The target is a KTSC domain-containing protein from Ferrovibrio. Its binding site is a largely helical surface bordered by loops and a strand, and the binder is a nanobody of 114 residues.

Target sequence: MALTKLVMNPVKSSNLSAVGYDPESKTMRVEFNGGARHDYSGITPEQFTDFMSAESKGKHFHKNFRSRSSKPVRDTD

Starting nanobody: QVQLVESGGGLVQVGGSLRLSCVVSGSFSIIRGMGWYRQAPGKRREMVADIFENGMILYAGSVKGRFTISRDNAKKTSYLQMNNVKPEDTGVYYCRLQTSGSYWGQGTQVTVSS

The two are predicted to dock like this:
Amino acid sequence: MALTKLVMNPVKSSNLSAVGYDPESKTMRVEFNGGARHDYSGITPEQFTDFMSAESKGKHFHKNFRSRSSKPVRDTD
Amino acid sequence: QVQLVESGGGLVQVGGSLRLSCVVSGSFSIIRGMGWYRQAPGKRREMVADIFENGMILYAGSVKGRFTISRDNAKKTSYLQMNNVKPEDTGVYYCRLQTSGSYWGQGTQVTVSS
Repeated sequence: MALTKLVMNPVKSSNLSAVGYDPESKTMRVEFNGGARHDYSGITPEQFTDFMSAESKGKHFHKNFRSRSSKPVRDTD
Repeated sequence: QVQLVESGGGLVQVGGSLRLSCVVSGSFSIIRGMGWYRQAPGKRREMVADIFENGMILYAGSVKGRFTISRDNAKKTSYLQMNNVKPEDTGVYYCRLQTSGSYWGQGTQVTVSS
């Protein structure tokens, strides 16, 4: 199923403002402080669950996902 | 110490329904996540449904639309309502609590018969 709009859920983090996930496309969308959004592909539901359950989501993101290739999200997405 | 006890497993016919419960006891401070996982013989344990601290709910694609996760904070209980069950839903279902650590219940067997 094509990803047209993804519901974004606020998170408590010093670096991240909100996160969305689509298990069918395995796409995680991250909104950074300041409003920029990036999509990360190849994220399994288990990887997303570990991220959402982490003590520090910012630290988890930096360690596990930040160095991966991502695609900037445009306003229409 | 935190303890999780699952109940409600058993035998259910294809197309039927079953409700699993997970009662949490003991001392814990913050729930970061609460969920249900399952393991069929010879397979990895897989996520079925999760509720996260921010209220987001995630379902595995194979159960979306058929299963519903919920919780009752007053009873410290999580539920998994399983509707329209299929043979591939057979397995041991584990409750998971993520707090300062990760805690698992003992598991409850669900067997879907045709």

Both chains are numbered sequentially, with no antibody numbering scheme. At the start, the nanobody's CDR2 loop lies across target F48, T49 and M52 and extends to N9, P10, Y21 and P23, while CDR1 and CDR3 meet the target around S53. All structures and outcomes here come from a structural model, so they are plausible predictions that no experiment has checked. Each mutant is made from, and compared with, the best design so far, called the working design.

## Leucine at 33

What does G33L do in CDR1? It is predicted to stabilize the complex, and it enters the working design. Glycine only grazes target S53, whereas leucine rests against it, probably filling empty space. The gain comes despite the loss of a salt bridge from binder R96 to target D50.

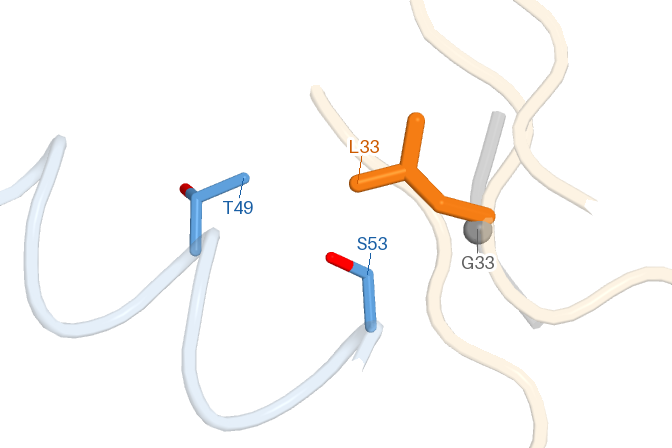
G33L near T49 and S53, with the old residue gray, the new one orange and the target's residues blue. Throughout, dashed lines are the polar contacts of just the one model drawn; only those that persist from model to model count as bonds in the text.

## Three changes in CDR2

How does D50S + F52M + N54T fare? Predicted affinity is much lower. Serine loses the aspartate's hydrogen bond to target T49, and methionine keeps target F48 and M52 but not T49. Threonine trades a hydrogen bond to the target's P10 backbone for contact with N9. Any of these losses could contribute.

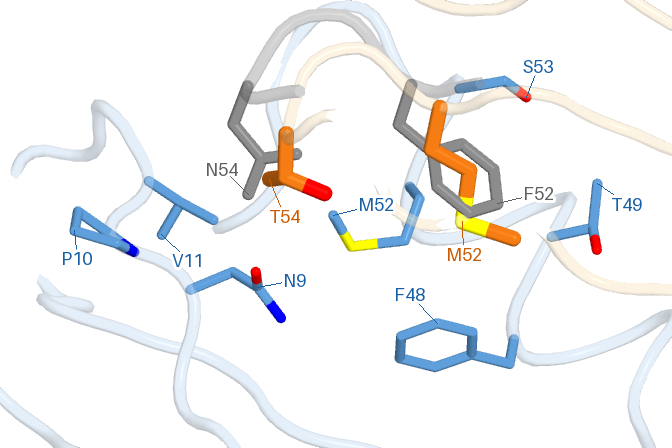
F52M + N54T beside target N9, P10, F48, T49 and M52.

## Methionine at 52

And F52M alone? This mutant is expected to be a far weaker binder, and the model cannot place it reliably. Phenylalanine lies against target F48, T49 and M52, so its broad, rigid ring probably provides a fit that a flexible chain cannot.

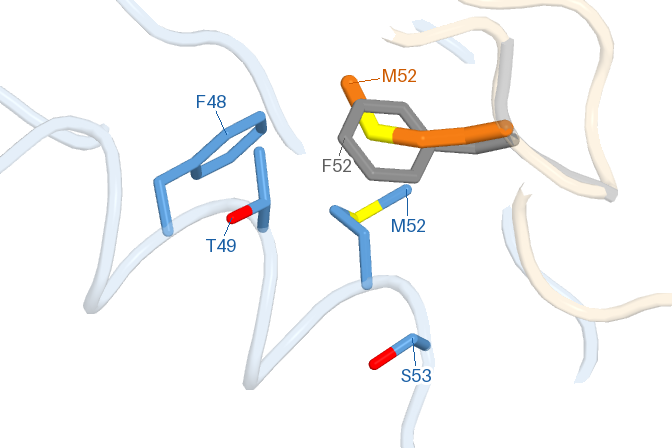
F52M facing target F48, T49, M52 and S53.

## One change in each CDR

What follows from R32D + M56I + Q98D? Predicted binding is greatly reduced, with no dependable arrangement of the complex. In the working design, R32 meets target S53 and E55, M56 meets N9 and F48, and Q98 meets S53. New negative charge near target E55 may be repelled, though no substitution can be singled out.

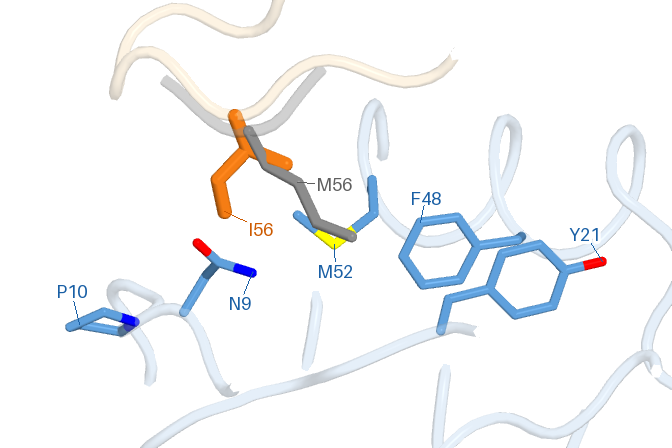
M56I overlaid on the working design's pose, near target N9, Y21 and F48.

## A pair in CDR3

Does Q98I + S102D make a difference? Predicted affinity is higher, and both substitutions are carried forward. The contacts do not explain why: isoleucine touches target S53 more lightly than glutamine does, and binder position 102 has no lasting contact in either form.

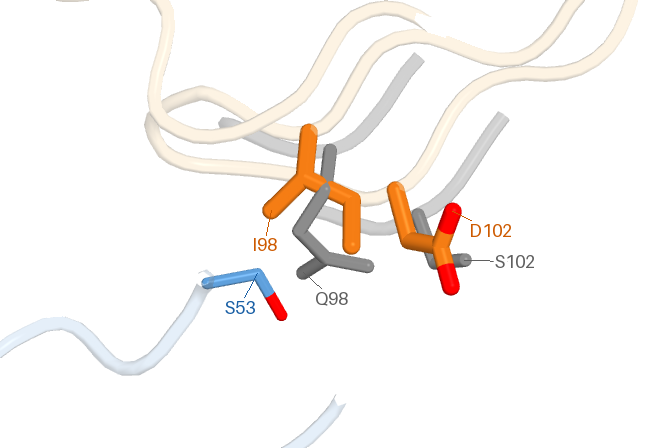
Q98I + S102D shown with target S53.

## Glutamate and tryptophan

How about F52E + M56W in CDR2? The pair is predicted to destabilize the complex severely, leaving its geometry uncertain. Both original side chains lean on target F48. A charge on that hydrophobic patch could be costly, as could the bulk of tryptophan.

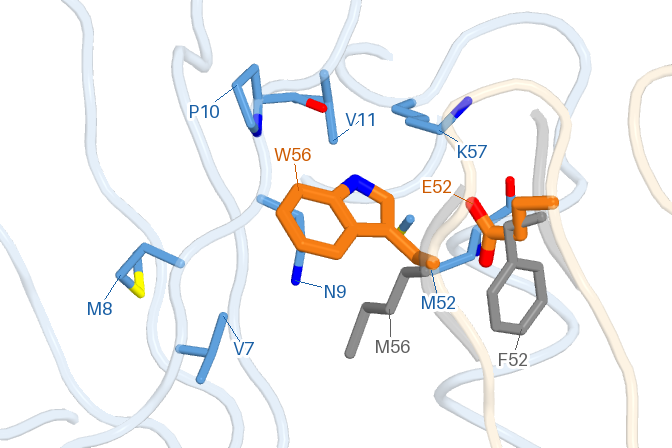
F52E + M56W superimposed on the working design's pose, near target N9, P10, M52 and K57.

## Alanine at 57

What happens when I57A trims a CDR2 side chain? Predicted binding is essentially unchanged, so the working design keeps isoleucine. Neither residue engages the target steadily, which probably explains the indifference.

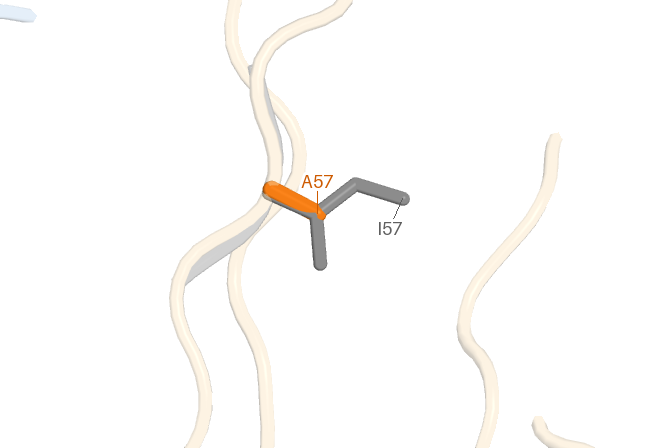
I57A, with no target residue close enough to draw.

## Tyrosine at 33

How does CDR1 respond to L33Y? The mutant is expected to be a weaker binder. Tyrosine reaches target T49 as well as S53, and binder M47 gains contacts with target E46, but binder R32 loses its packing against S53. The larger ring may disturb its neighbor, so added contacts need not mean a better fit.

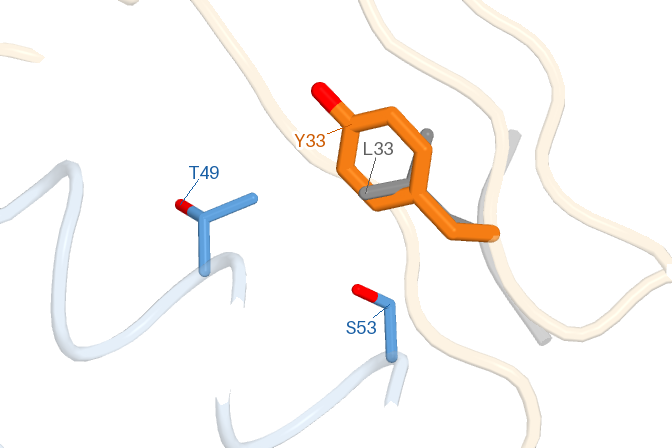
L33Y next to target T49 and S53.

## Two tyrosines in CDR2

What is the effect of D50Y + F52Y? It is predicted to be highly damaging, and no trustworthy pose emerges. One tyrosine replaces a small hydrogen-bonding partner of target T49, and the other adds a hydroxyl to the ring lying on F48, T49 and M52. Crowding at either position is plausible.

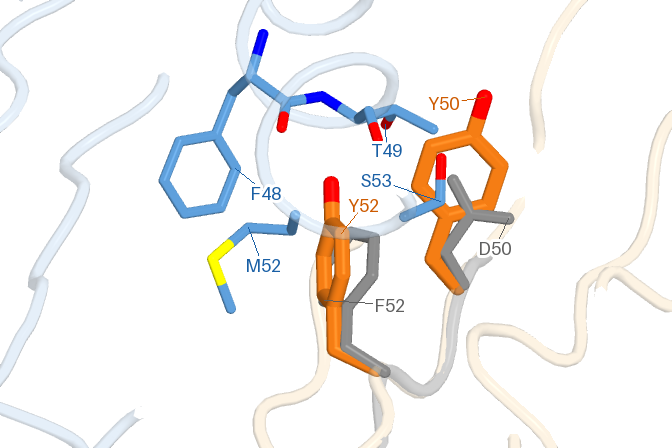
D50Y + F52Y placed on the working design's pose, by target F48, T49 and M52.

## Methionine at 32

Where does R32M, in CDR1, leave the design? Its predicted affinity is lower. In the working design, arginine hydrogen-bonds to the backbone of target S53 and lies along S53 and E55. Methionine retains only the packing with S53, suggesting that arginine's polar, charged tip matters.

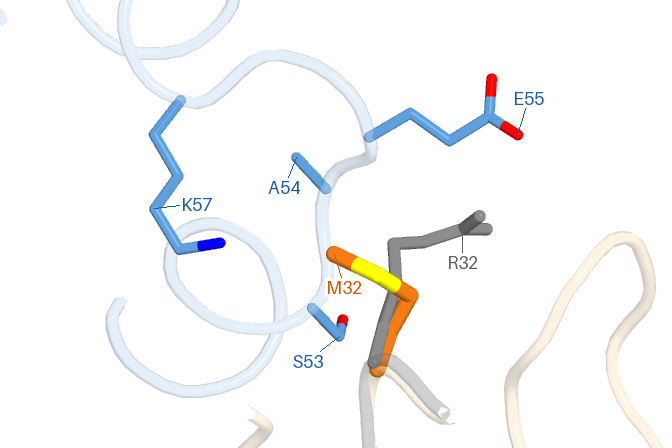
R32M beside target S53, A54, E55 and K57.

## Arginine at 50

What if D50R reverses a charge in CDR2? Predicted binding is sharply reduced, and the nanobody has no reliable placement. Aspartate hydrogen-bonds to target T49, and arginine is probably too long for the same space.

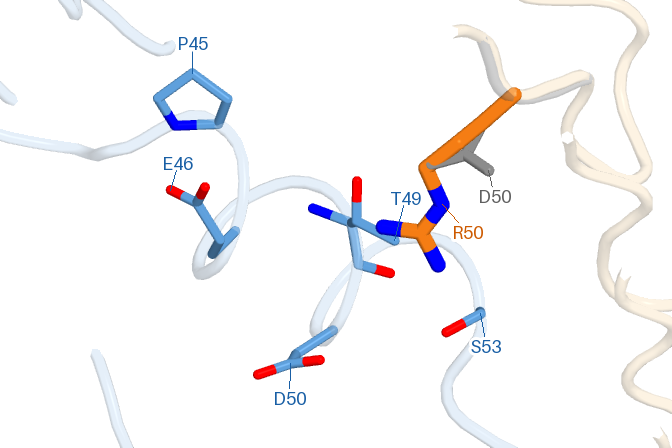
Binder D50R overlaid on the working design's pose, near target E46, T49 and D50.

## Alanine and arginine

How does the CDR2 pair E53A + N54R perform? A much weaker binder is expected. Alanine gives up faint contacts with target K12 and K57, while arginine merely brushes P10, to whose backbone asparagine hydrogen-bonds. New packing between binder L58 and target F48 apparently cannot compensate.

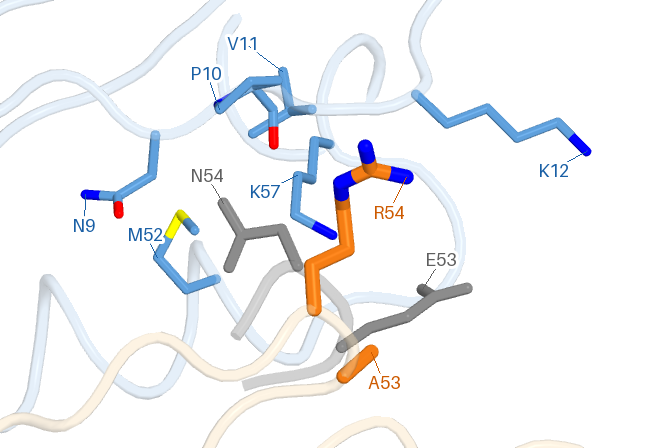
E53A + N54R near target P10, K12 and K57.

## Arginine at 98

What does I98R bring to CDR3? It is predicted to be tolerated, with no clear gain, so isoleucine stays. In place of a light touch on target S53, arginine forms a hydrogen bond to it and a salt bridge with target D50. The cost of stripping water from these polar groups may offset their pairing.

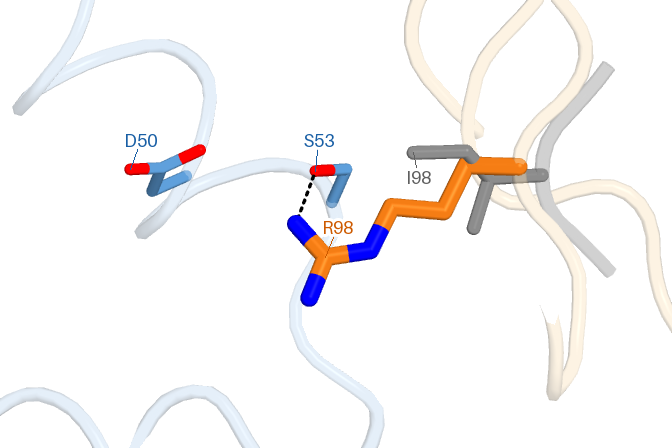
I98R with target D50 and S53.

## Asparagine and arginine

How does E53N + N54R compare with the working design? Predicted affinity is far lower. The light contacts of binder position 53 vanish, and arginine only skims target K12, losing the P10 hydrogen bond. Binder F52 also slips from target F48 toward S53, although binder R32 gains a salt bridge with target E55. N54R, shared with the earlier pair, is a likely but unisolated cause.

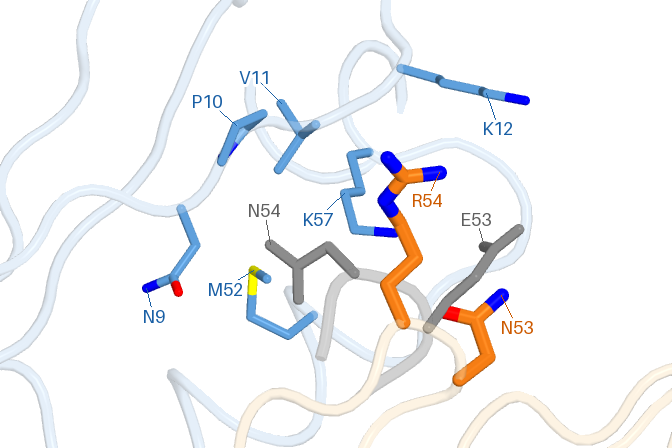
E53N + N54R alongside target P10, K12 and K57.

## Tyrosine and aspartate

What comes of R32Y + F52D, spanning CDR1 and CDR2? The combination is predicted to destabilize the complex greatly, and its contacts cannot be assigned with confidence. It removes both the arginine bonded to target S53 and the ring on F48, T49 and M52, each of which appears important from single substitutions.

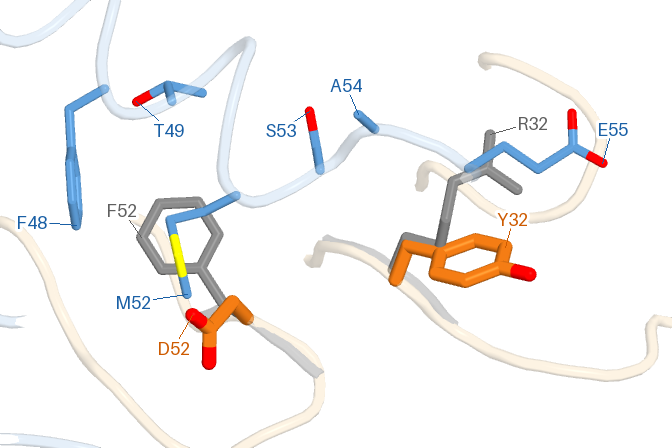
R32Y + F52D set on the working design's pose, near target F48, M52, S53 and E55.

## Phenylalanine at 54

How does CDR2 take N54F? The substitution is predicted to be very damaging. Phenylalanine makes only glancing contact with target P10, and its ring cannot hydrogen-bond to the backbone. Every replacement tried here loses that bond, which suggests it is an anchor.

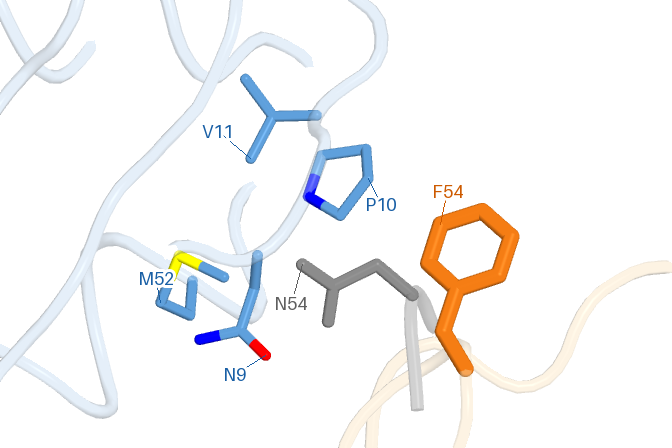
N54F by target N9, P10, V11 and M52.

## Changes at 30, 50 and 57

What about I30T + D50N + I57A, across CDR1 and CDR2? Predicted binding is improved, and all three join the working design. Asparagine preserves the hydrogen bond to target T49, while binder positions 30 and 57 make no persistent contact before or after. Removing a negative charge near the target's acidic E46 and D50 may help. I57A alone appears neutral, but the roles of the substitutions in combination are not separated.

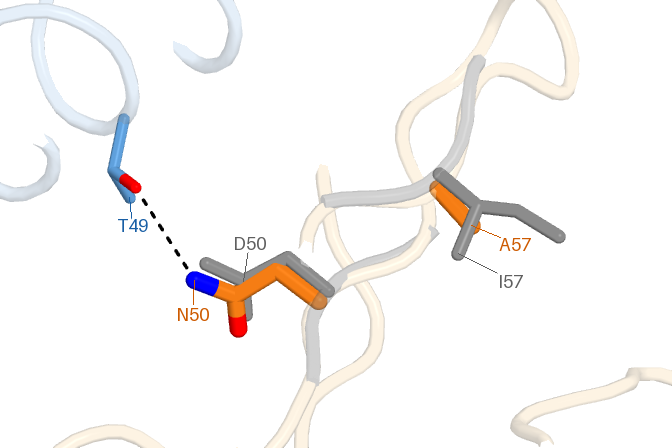
D50N + I57A shown with target T49.

## Changes at 32, 56 and 58

How does R32K + M56Q + L58I, in the same loops, turn out? It is expected to be a much weaker binder. Lysine loses arginine's hydrogen bond to target S53 and its contacts with A54 and E55, and binder L33 comes away from S53. Glutamine still meets target N9 and F48 but is more polar than methionine. Isoleucine keeps target Y21 while exchanging P23 and P45 for F48. The cost cannot be assigned to any one change.

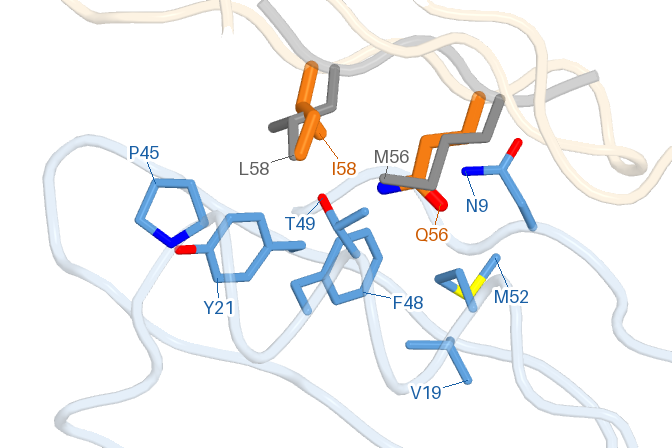
M56Q + L58I among target N9, Y21, P45 and F48.

## What this target wants

The best design overall carries I30T + G33L + D50N + I57A + Q98I + S102D, and its predicted affinity is far higher than that of the starting nanobody.

Final sequence: QVQLVESGGGLVQVGGSLRLSCVVSGSFSTIRLMGWYRQAPGKRREMVANIFENGMALYAGSVKGRFTISRDNAKKTSYLQMNNVKPEDTGVYYCRLITSGDYWGQGTQVTVSS

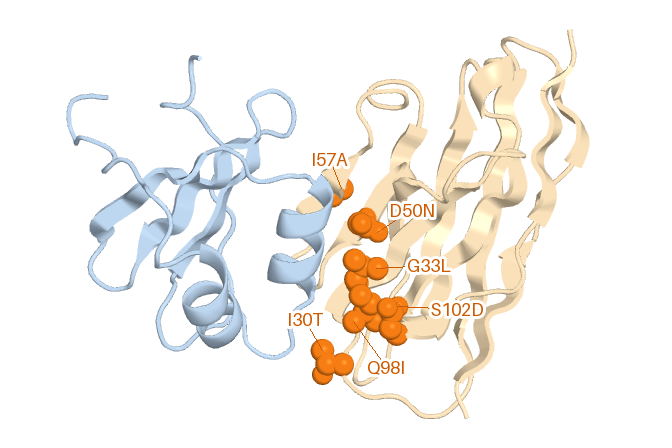
The final complex, with the target pale blue, the binder pale orange and side chains that differ from the start as orange spheres.

The predictions favor a binder built around F52, whose ring covers target F48, T49 and M52, and N54, whose amide hydrogen-bonds to the target's P10 backbone. In CDR1, they favor R32 bonding to the backbone of target S53, with a medium-sized hydrophobic leucine beside it at 33. Binder position 50 suits a short hydrogen-bonding partner for target T49, such as asparagine or aspartate. Binder M56 and L58 extend the packing over target N9, F48, Y21, P23 and P45, though neither is tested alone. Binder positions 57 and 98 allow some variety.

The predictions argue against replacing the binder's F52, N54 or R32, enlarging position 33 to tyrosine, or putting a bulky side chain at 50.